# A Minibinder and the Acidic Face of a DUF3000 Protein

A loop aspartate, paired with arginines from the starting binder, stood out in the binding site of the target, a DUF3000 domain-containing protein from Actinomycetes. Nearby lay strands and loops rich in serines and other acidic residues, which the 93-residue minibinder met with its helices 1 and 4. All structures and binding outcomes described here were computed, and none was measured in an assay.

Target sequence: MQVTGFDERHLTREAVGANFVVFIYEGGDAADRSWSVDSLLLTDTDVPGVLHWLRDHLPSDSCWSLGIVLSPEHPTAESDLRVTWIVGADVLNSDPSNLTPEEQQLAEEMLARRHRVALG

Starting binder: SFSPAQRAEFKRRFEKAGQRMARQARKNGKSEEPADLFTEASLEYLNSGEELTAERAAEKVRERLAAHGINDPKLLAKIRRLLLRIFFILARM

Computed backbone of the complex, before any changes:
């Protein structure tokens, strides 16, 4: 991670609220790569809103990943989505040999946070 | 036997599993045919009126894949484990 100042005059577009993707992984364990996965689109909200929803809806013994939608601006269930993962990643069903060290670390963190709604 | 609500959830989870298989195949530059066959076979089984068990579901999918020349034992083992997990989740509803 690098931290640098920037010229605020380069902020030329700002918005409040965003769109997110949540994957919920159920039915696996630390050695099992066959998770049942649900894919959800959460629109017009923010990170606190997503975390609140997860606290209310995350099943027991599940893991989750959170992505922010980069495009389109107004996504629907039928949209082709571009997403950046911001909590976890889509790595729990992957063969460990196909994961980078960073992805492997994310997978371990997701398992450690099983059915917890926390960013630490 | 499973309730109507549980059968609706089976349908949803079988469809999601097929979508995941298709996306993973696409990411790896592989055929999406196994995903399509999985979805077709699992939904056909769900709608068949037969008793729903993980073992029967896995056999139906295996037979459909074999009929199309798909016999990869690693793929079949992953499919079997996935189906076991779906049935485990649904049995606890």
């Amino acid at each position: 991670m690098q931290v640098t100042g920037f010229d605020e005059r380069h902020l030329t577009r700002e918005a409040v609220g965003a769109n997110f993707v949540v994957f919920i992984y159920e039915g696996g364990d630390a050695a099992d790569r066959s998770w049942s996965v649900d894919s959800l689109l959460l629109t017009d909200t923010d990170v606190p809103g997503v975390l609140h929803w997860l606290r209310d809806h995350l099943p027991s013994d599940s893991c989750w990943s959170l992505g922010i939608v980069l495009s389109p601006e107004h996504p629907t269930a039928e949209s082709d989505l571009r997403v950046t993962w911001i909590v976890g990643a889509d790595v729990l069903n992957s063969d460990p040999s196909n994961l980078t060290p960073e992805e492997q670390q994310l997978a371990e963190e997701m398992l450690a946070r099983r059915h917890r709604v926390a960013l630490g | 036997s499973f309730s109507p609500a549980q059968r609706a959830e089976f349908k949803r989870r079988f469809e999601k599993a097929g979508q995941r298989m298709a996306r993973q195949a696409r990411k790896n530059g592989k055929s999406e045919e196994p995903a399509d066959l999985f979805t077709e076979a699992s939904l056909e089984y769900l709608n068949s009126g037969e008793e729903l068990t993980a073992e029967r579901a896995a056999e139906k999918v295996r037979e459909r894949l074999a009929a199309h020349g798909i016999n990869d034992p690693k793929l079949l083992a992953k499919i079997r484990r996935l189906l076991l997990r779906i049935f485990f989740i649904l049995a606890r509803m």

Each round introduced one or more substitutions into the baseline, meaning the best design up to that point. Substitutions were carried forward only if they improved on it.

## Helix 1 and the surface from Glu26 to Asp90

Round 1 put arginine in place of the binder's Lys16 and tyrosine in place of its Arg20. Lys16 had hydrogen-bonded to the side chain and backbone of target Ser39, while Arg20 had rested against target Val37 and formed a salt bridge with Asp90, the loop aspartate. Carrying both substitutions, the binder was predicted to be weaker than the baseline. No reliable bound structure emerged, and the effects of the two changes could not be separated.

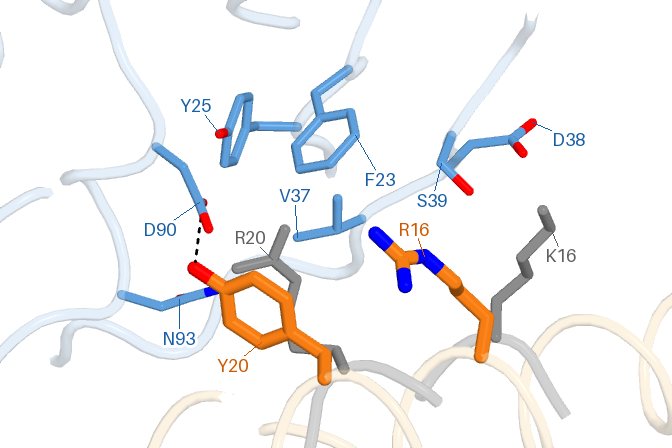
Arginine in place of Lys16 and tyrosine in place of Arg20 near target Val37, Ser39 and Asp90, with old side chains gray, new ones orange and target residues blue. Only one of the repeated predictions is pictured each time, with dashes for its possible hydrogen bonds; the description keeps to bonds found in a majority of the models.

Round 2 combined lysine in place of Arg20, the partner of target Val37 and Asp90, with threonine in place of Leu82, which had leaned on target Ser36 from helix 4. When these were introduced, the computed verdict for binding was impairment. The binder could not be placed with confidence. Both side chains had become shorter, so lost reach at either position might have been responsible.

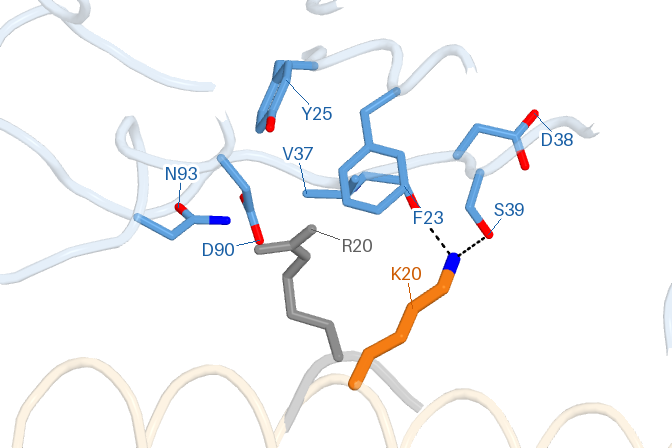
Lysine in place of Arg20, with target Phe23, Val37, Asp90 and Asn93.

Round 3 set leucine in place of Arg13 and proline in place of Arg23. Arg13 had paired with target Glu26 and hydrogen-bonded to Ser36, and Arg23 had paired with target Asp90. The variant behaved in the model as a compromised binder, with no dependable position on the target. Neither new residue could form a salt bridge, and proline, which lacks a backbone amide hydrogen, may also have disturbed helix 1.

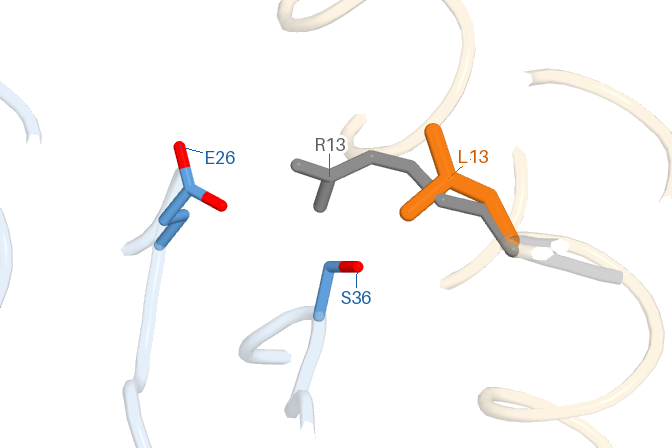
Leucine in place of Arg13, overlaid on the earlier design's pose beside target Glu26 and Ser36.

## The Gly27 loop, Ser39 and Asp90

Round 4 placed lysine in place of Arg85 on helix 4. The arginine had lain against target Gly27, hydrogen-bonded to its backbone and formed a salt bridge with Asp32. As a variant of the baseline, this was predicted to be an equally effective binder, and it was not retained. Lysine reproduced those contacts and gained a hydrogen bond to target Ser34, while binder Arg81 lost its own. The guanidinium group of Arg85 therefore seemed dispensable.

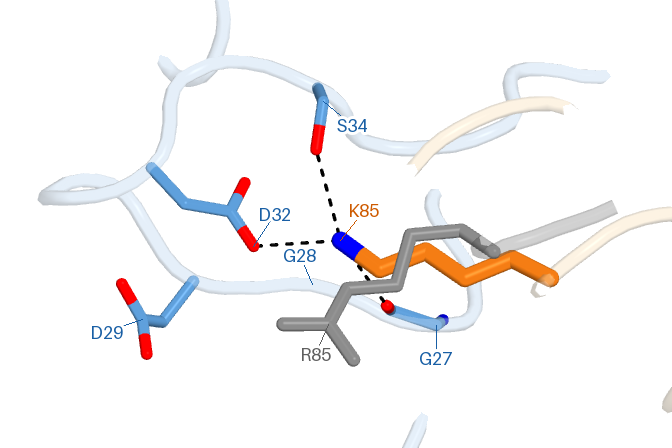
Lysine in place of Arg85, with target Gly27, Asp32 and Ser34.

Round 5 tested methionine in place of Arg23, a salt-bridge partner of target Asp90. With this substitution, the predicted affinity fell. Although no trustworthy complex was available to inspect, methionine is long and flexible but neutral, which suggested that the position needed arginine's charged, hydrogen-bonding tip.

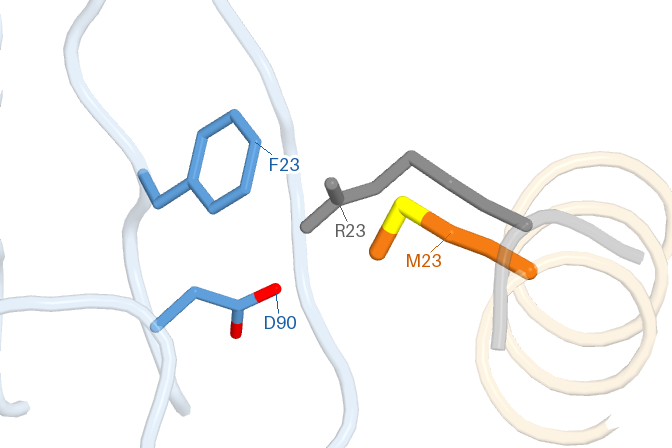
Methionine in place of binder Arg23, beside target Phe23 and Asp90.

Round 6 introduced serine in place of Lys16, which had hydrogen-bonded to target Ser39. The variant was expected to lose affinity for the target. Its bound arrangement was uncertain, but serine was probably too short to reach the strand, and it offered no positive charge to an acidic surface.

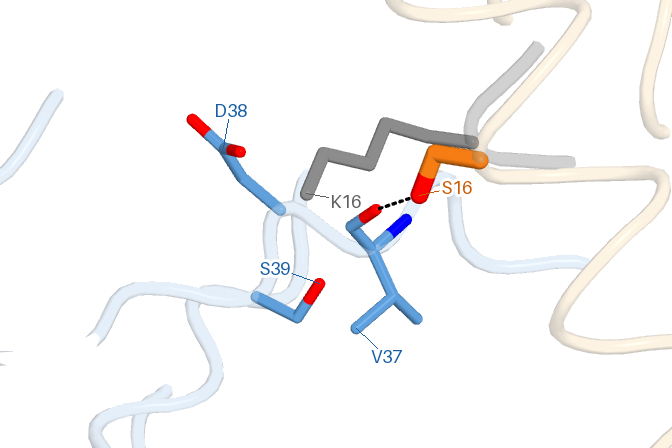
Serine in place of Lys16, facing target Val37, Asp38 and Ser39.

Round 7 joined valine in place of Arg20 with asparagine in place of Ile89. The arginine had engaged target Val37 and Asp90, and the isoleucine, on helix 4, had sat against target Glu26. Carrying this pair, the binder was probably weaker than the baseline, according to the calculation, and it found no well-defined orientation. Valine cannot hydrogen-bond through its side chain and suits helices poorly, although this round alone could not single it out.

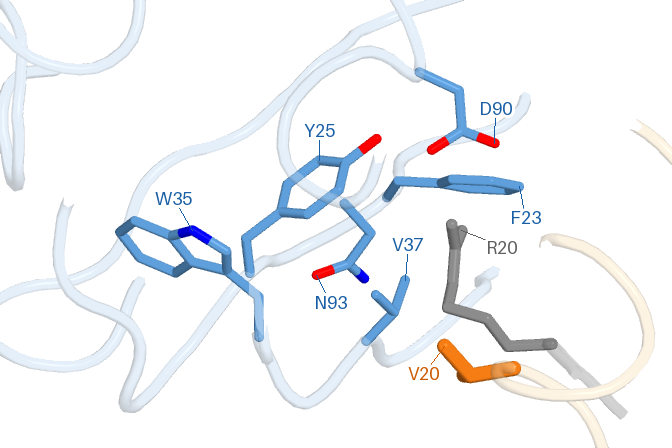
Valine in place of Arg20, among target Trp35, Val37, Asp90 and Asn93.

Round 8 put aspartate in place of Arg23, which had paired with target Asp90, and serine in place of Lys78, a helix 4 residue that had only grazed target Ser34 and Asn93. Once both were introduced, the predicted verdict was impaired binding. The new contacts could not be established. Repulsion between the new aspartate and target Asp90 was plausible and agreed with round 5, but a contribution from position 78 was not excluded.

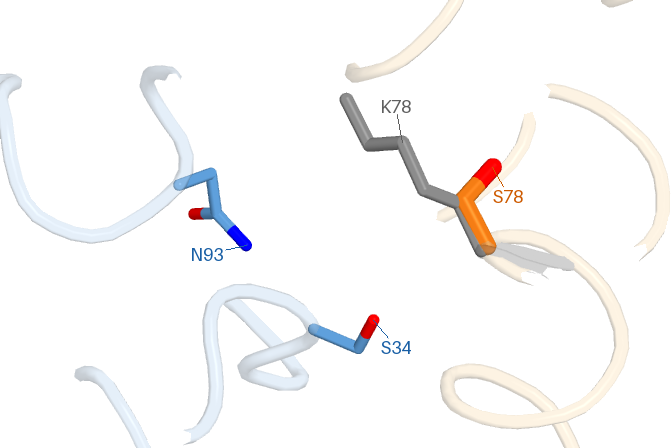
Serine in place of Lys78, superimposed on the earlier design's pose near target Ser34 and Asn93.

Round 9 brought threonine in place of Arg13, the partner of target Glu26 and Ser36, and histidine in place of Arg20, the partner of target Val37 and Asp90. In the prediction, the variant behaved as a poorer binder. No convincing complex formed, perhaps because shorter, largely neutral side chains now faced the target's carboxylates at both positions.

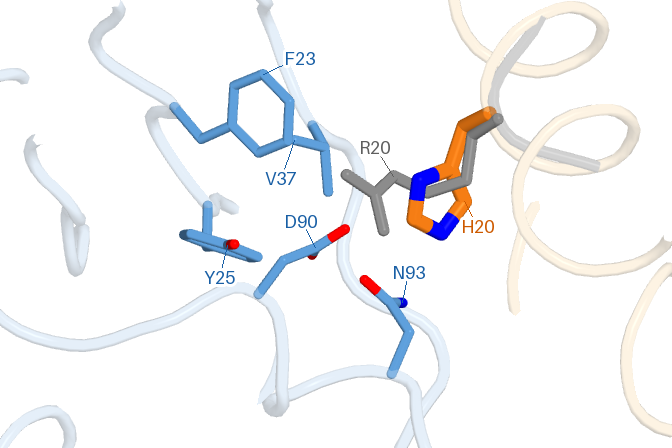
Histidine in place of Arg20, laid onto the earlier design's pose with target Val37, Asp90 and Asn93.

## Helix 4 at Glu26 and Gly27

Round 10 examined methionine in place of Arg85, which had held target Gly27 and Asp32. As a variant of the baseline, it was modelled as a weaker binder, and its placement remained unresolved. Since lysine had been tolerated, the position appeared to need a polar side chain able to donate a hydrogen bond to the target's backbone, which methionine could not do.

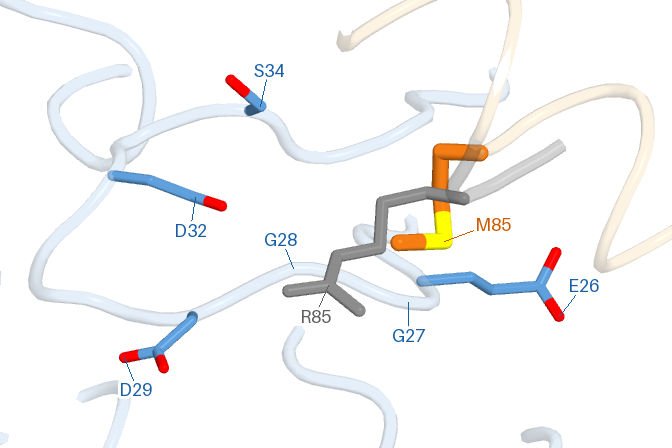
Methionine in place of Arg85, with target Glu26, Gly27, Asp32 and Ser34.

Round 11 isolated asparagine in place of Ile89, the residue resting on target Glu26. With this substitution, the computed affinity stayed about where it was, and the starting design remained the baseline. Asparagine merely brushed target Ser36, and binder Leu82 lost its packing against that serine. The isoleucine thus seemed to contribute little, making valine at position 20 the likelier cause of the loss in round 7.

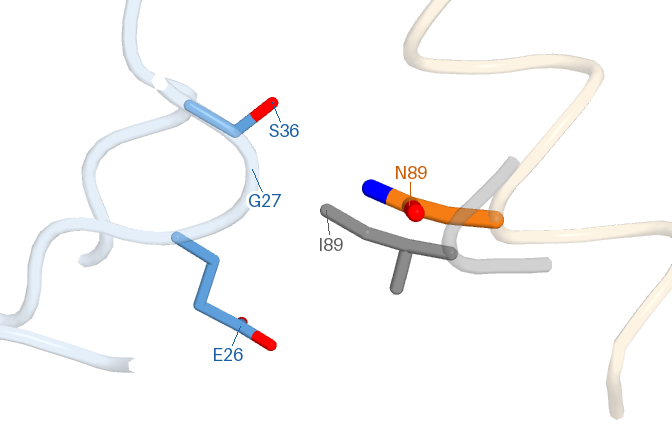
Asparagine in place of Ile89, near target Glu26, Gly27 and Ser36.

## Between Val37 and the Asp90 loop

Round 12 set glutamine in place of Arg20, which had spanned target Val37 and Asp90. The variant was predicted to gain affinity and became the baseline. Glutamine stayed against Val37, exchanged the salt bridge with Asp90 for a hydrogen bond and also met target Asn93. Binder Gln24 gained a hydrogen bond to target Ser94, while binder Leu82 lost contact with target Ser36. A neutral amide may have fitted this space better, with Arg23 still available to balance the charge of Asp90.

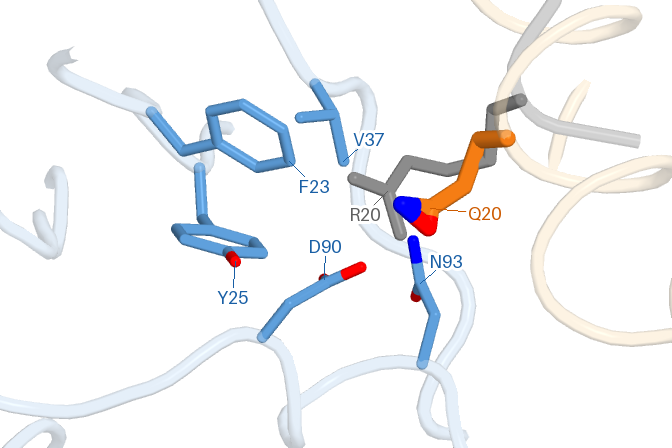
Glutamine in place of Arg20, with target Val37, Asp90 and Asn93.

## Helix 4 and the loop from Asp32 to Ser34

Round 13 added aspartate in place of Phe88 and valine in place of Leu90 to the Gln20 design. Neither helix 4 residue had made a persistent contact with the target. Carrying these substitutions, the binder was predicted to be stronger than the baseline, and both were kept. The new residues made no persistent contact either, so the contacts did not explain the gain.

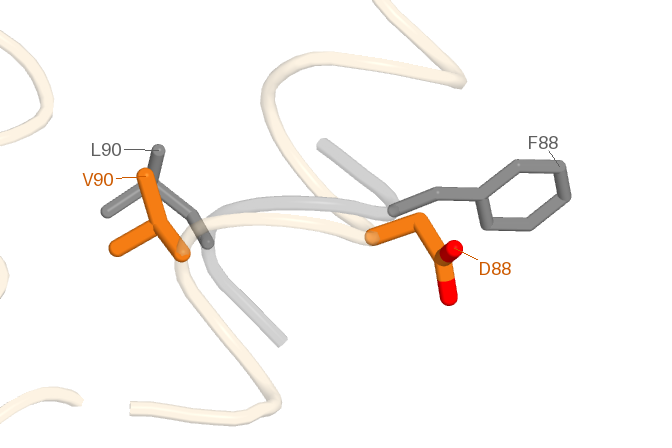
Aspartate in place of Phe88 and valine in place of Leu90, with no target residue near enough to be drawn.

Round 14 put glycine in place of Arg81 and threonine in place of Arg85. In the current baseline, both arginines had pressed against target Asp32 and formed salt bridges with it, and Arg85 had also lain against target Gly27 and Ser34 and hydrogen-bonded to their backbones. When the pair was introduced, the computed verdict was a large improvement, and the variant became the baseline.

The salt bridges to Asp32 disappeared, and Gly81 formed a backbone-to-backbone hydrogen bond with target Ser34. Thr85 preserved the bonds to the Gly27 and Ser34 backbones and nestled against Gly27 and Ser36. Elsewhere, binder Lys74 paired with target Asp95, Leu84 met target Arg33, and Gln24 hydrogen-bonded to target Asp90, although Gln20 no longer packed against target Asn93. Smaller side chains probably let helix 4 settle closer to the loop, but neither substitution could be credited alone.

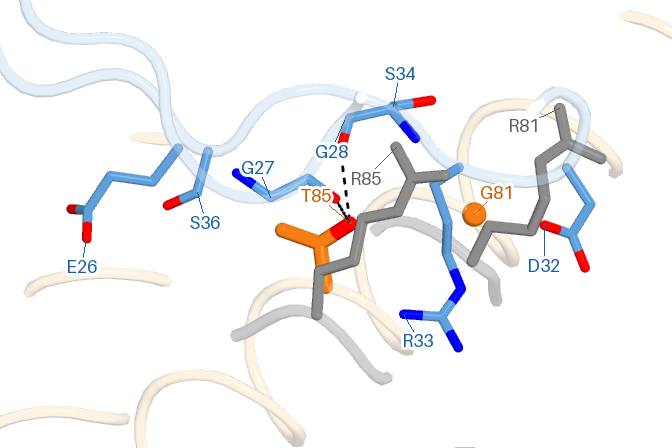
Glycine in place of Arg81 and threonine in place of Arg85, with target Gly27, Asp32, Arg33, Ser34 and Ser36.

## Around Asp38, Asn98 and Arg33

Round 15 introduced lysine in place of both Arg12 and Asn28 on helix 1. Arg12 had formed a salt bridge with target Asp38, whereas Asn28 had scarcely reached target Asn98. The variant behaved in the model as a binder equivalent to the baseline and was set aside. Lys12 kept the salt bridge, and Lys28 remained marginal. Binder Lys16 gained bonds to target Asp38 and the Ser39 backbone, and Gln20 to target Asn93, without evident benefit. Either basic residue appeared adequate at position 12.

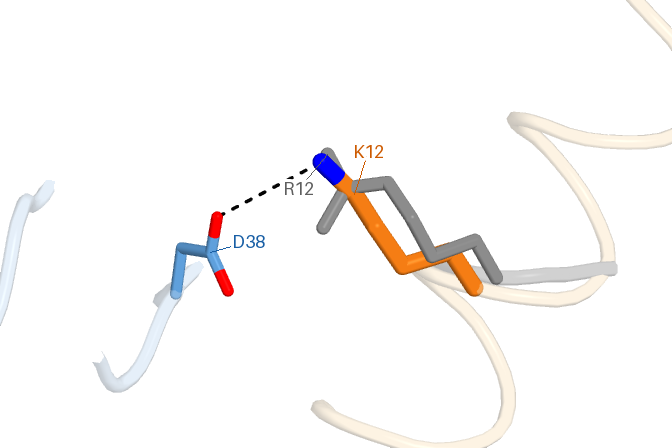
Lysine in place of Arg12, beside target Asp38.

Round 16 tested alanine in place of Asn28, with its glancing contact to target Asn98. As a variant of the baseline, it was predicted to bind about equally well and was not carried forward. Alanine made no lasting contact, suggesting that the position mattered little. The backbone bond between binder Gly81 and target Ser34 also vanished, so that bond alone was unlikely to account for round 14.

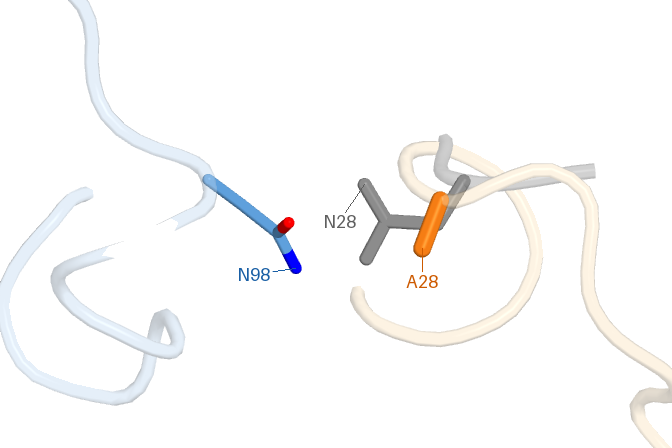
Alanine in place of Asn28, near target Asn98.

Round 17 put proline in place of Asp88, which by this stage had acquired a salt bridge with target Arg33. With proline, the modelled affinity stayed roughly level, and the baseline stood. The salt bridge was lost, as was the bond from binder Gln24 to target Asp90, while the backbone of binder Leu84 gained a hydrogen bond to Arg33. That bond may have compensated, and proline may have cost little so near the end of helix 4.

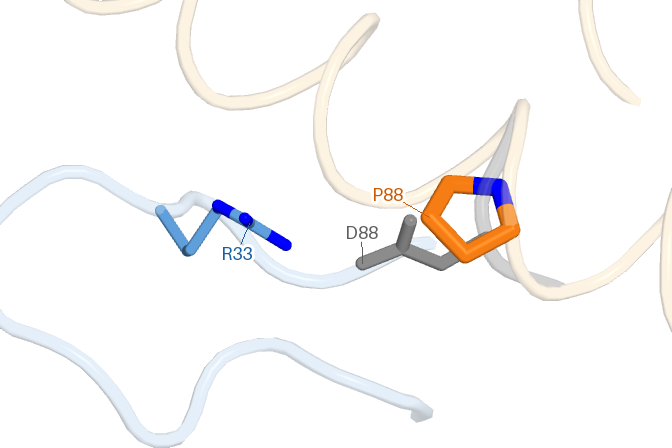
Proline in place of Asp88, beside target Arg33.

## The interface as a whole

The best design came from round 14 and was predicted to bind far better than the start. It carried glutamine in place of Arg20, glycine in place of Arg81, threonine in place of Arg85, aspartate in place of Phe88 and valine in place of Leu90.

Final binder: SFSPAQRAEFKRRFEKAGQQMARQARKNGKSEEPADLFTEASLEYLNSGEELTAERAAEKVRERLAAHGINDPKLLAKIRGLLLTIFDIVARM

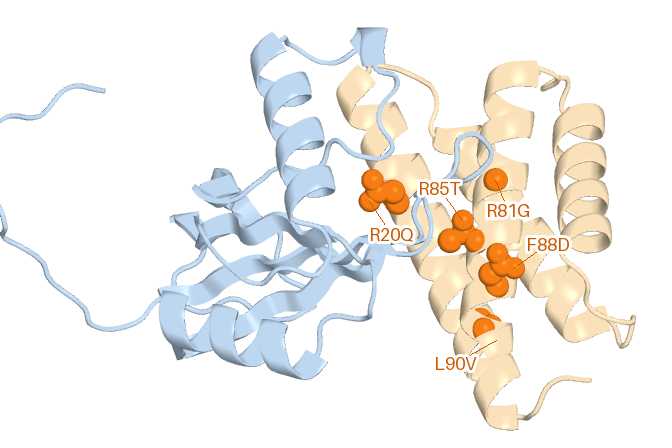
The whole final complex, with the target pale blue, the binder pale orange and the side chains that differ from the start as orange spheres.

On helix 1, the predictions favored long, basic side chains facing the target's acidic and polar groups. The evidence was clearest for Lys16 at target Ser39 and Arg23 at target Asp90. Arg13, which paired with target Glu26 and Asp38, was only ever replaced alongside another residue, and position 12 accepted arginine or lysine. Position 20 did best with neutral glutamine, which joined binder Arg23, Gln24 and Lys27 around Asp90.

On helix 4, the predictions favored glycine at 81 together with threonine at 85, bonded to the target's backbone and supported by Lys74 at target Asp95 and Leu84 at target Arg33. Aspartate at 88 and valine at 90 helped as a pair for unclear reasons, while positions 28, 88 and 89 each tolerated a further substitution. The changes to avoid were removing or reversing the charge at 23, shortening Lys16 to serine and placing a nonpolar side chain at 85. Less certainly, because each was tested in combination, the predictions also disfavored replacing Arg13 or putting tyrosine, histidine, valine or lysine at 20.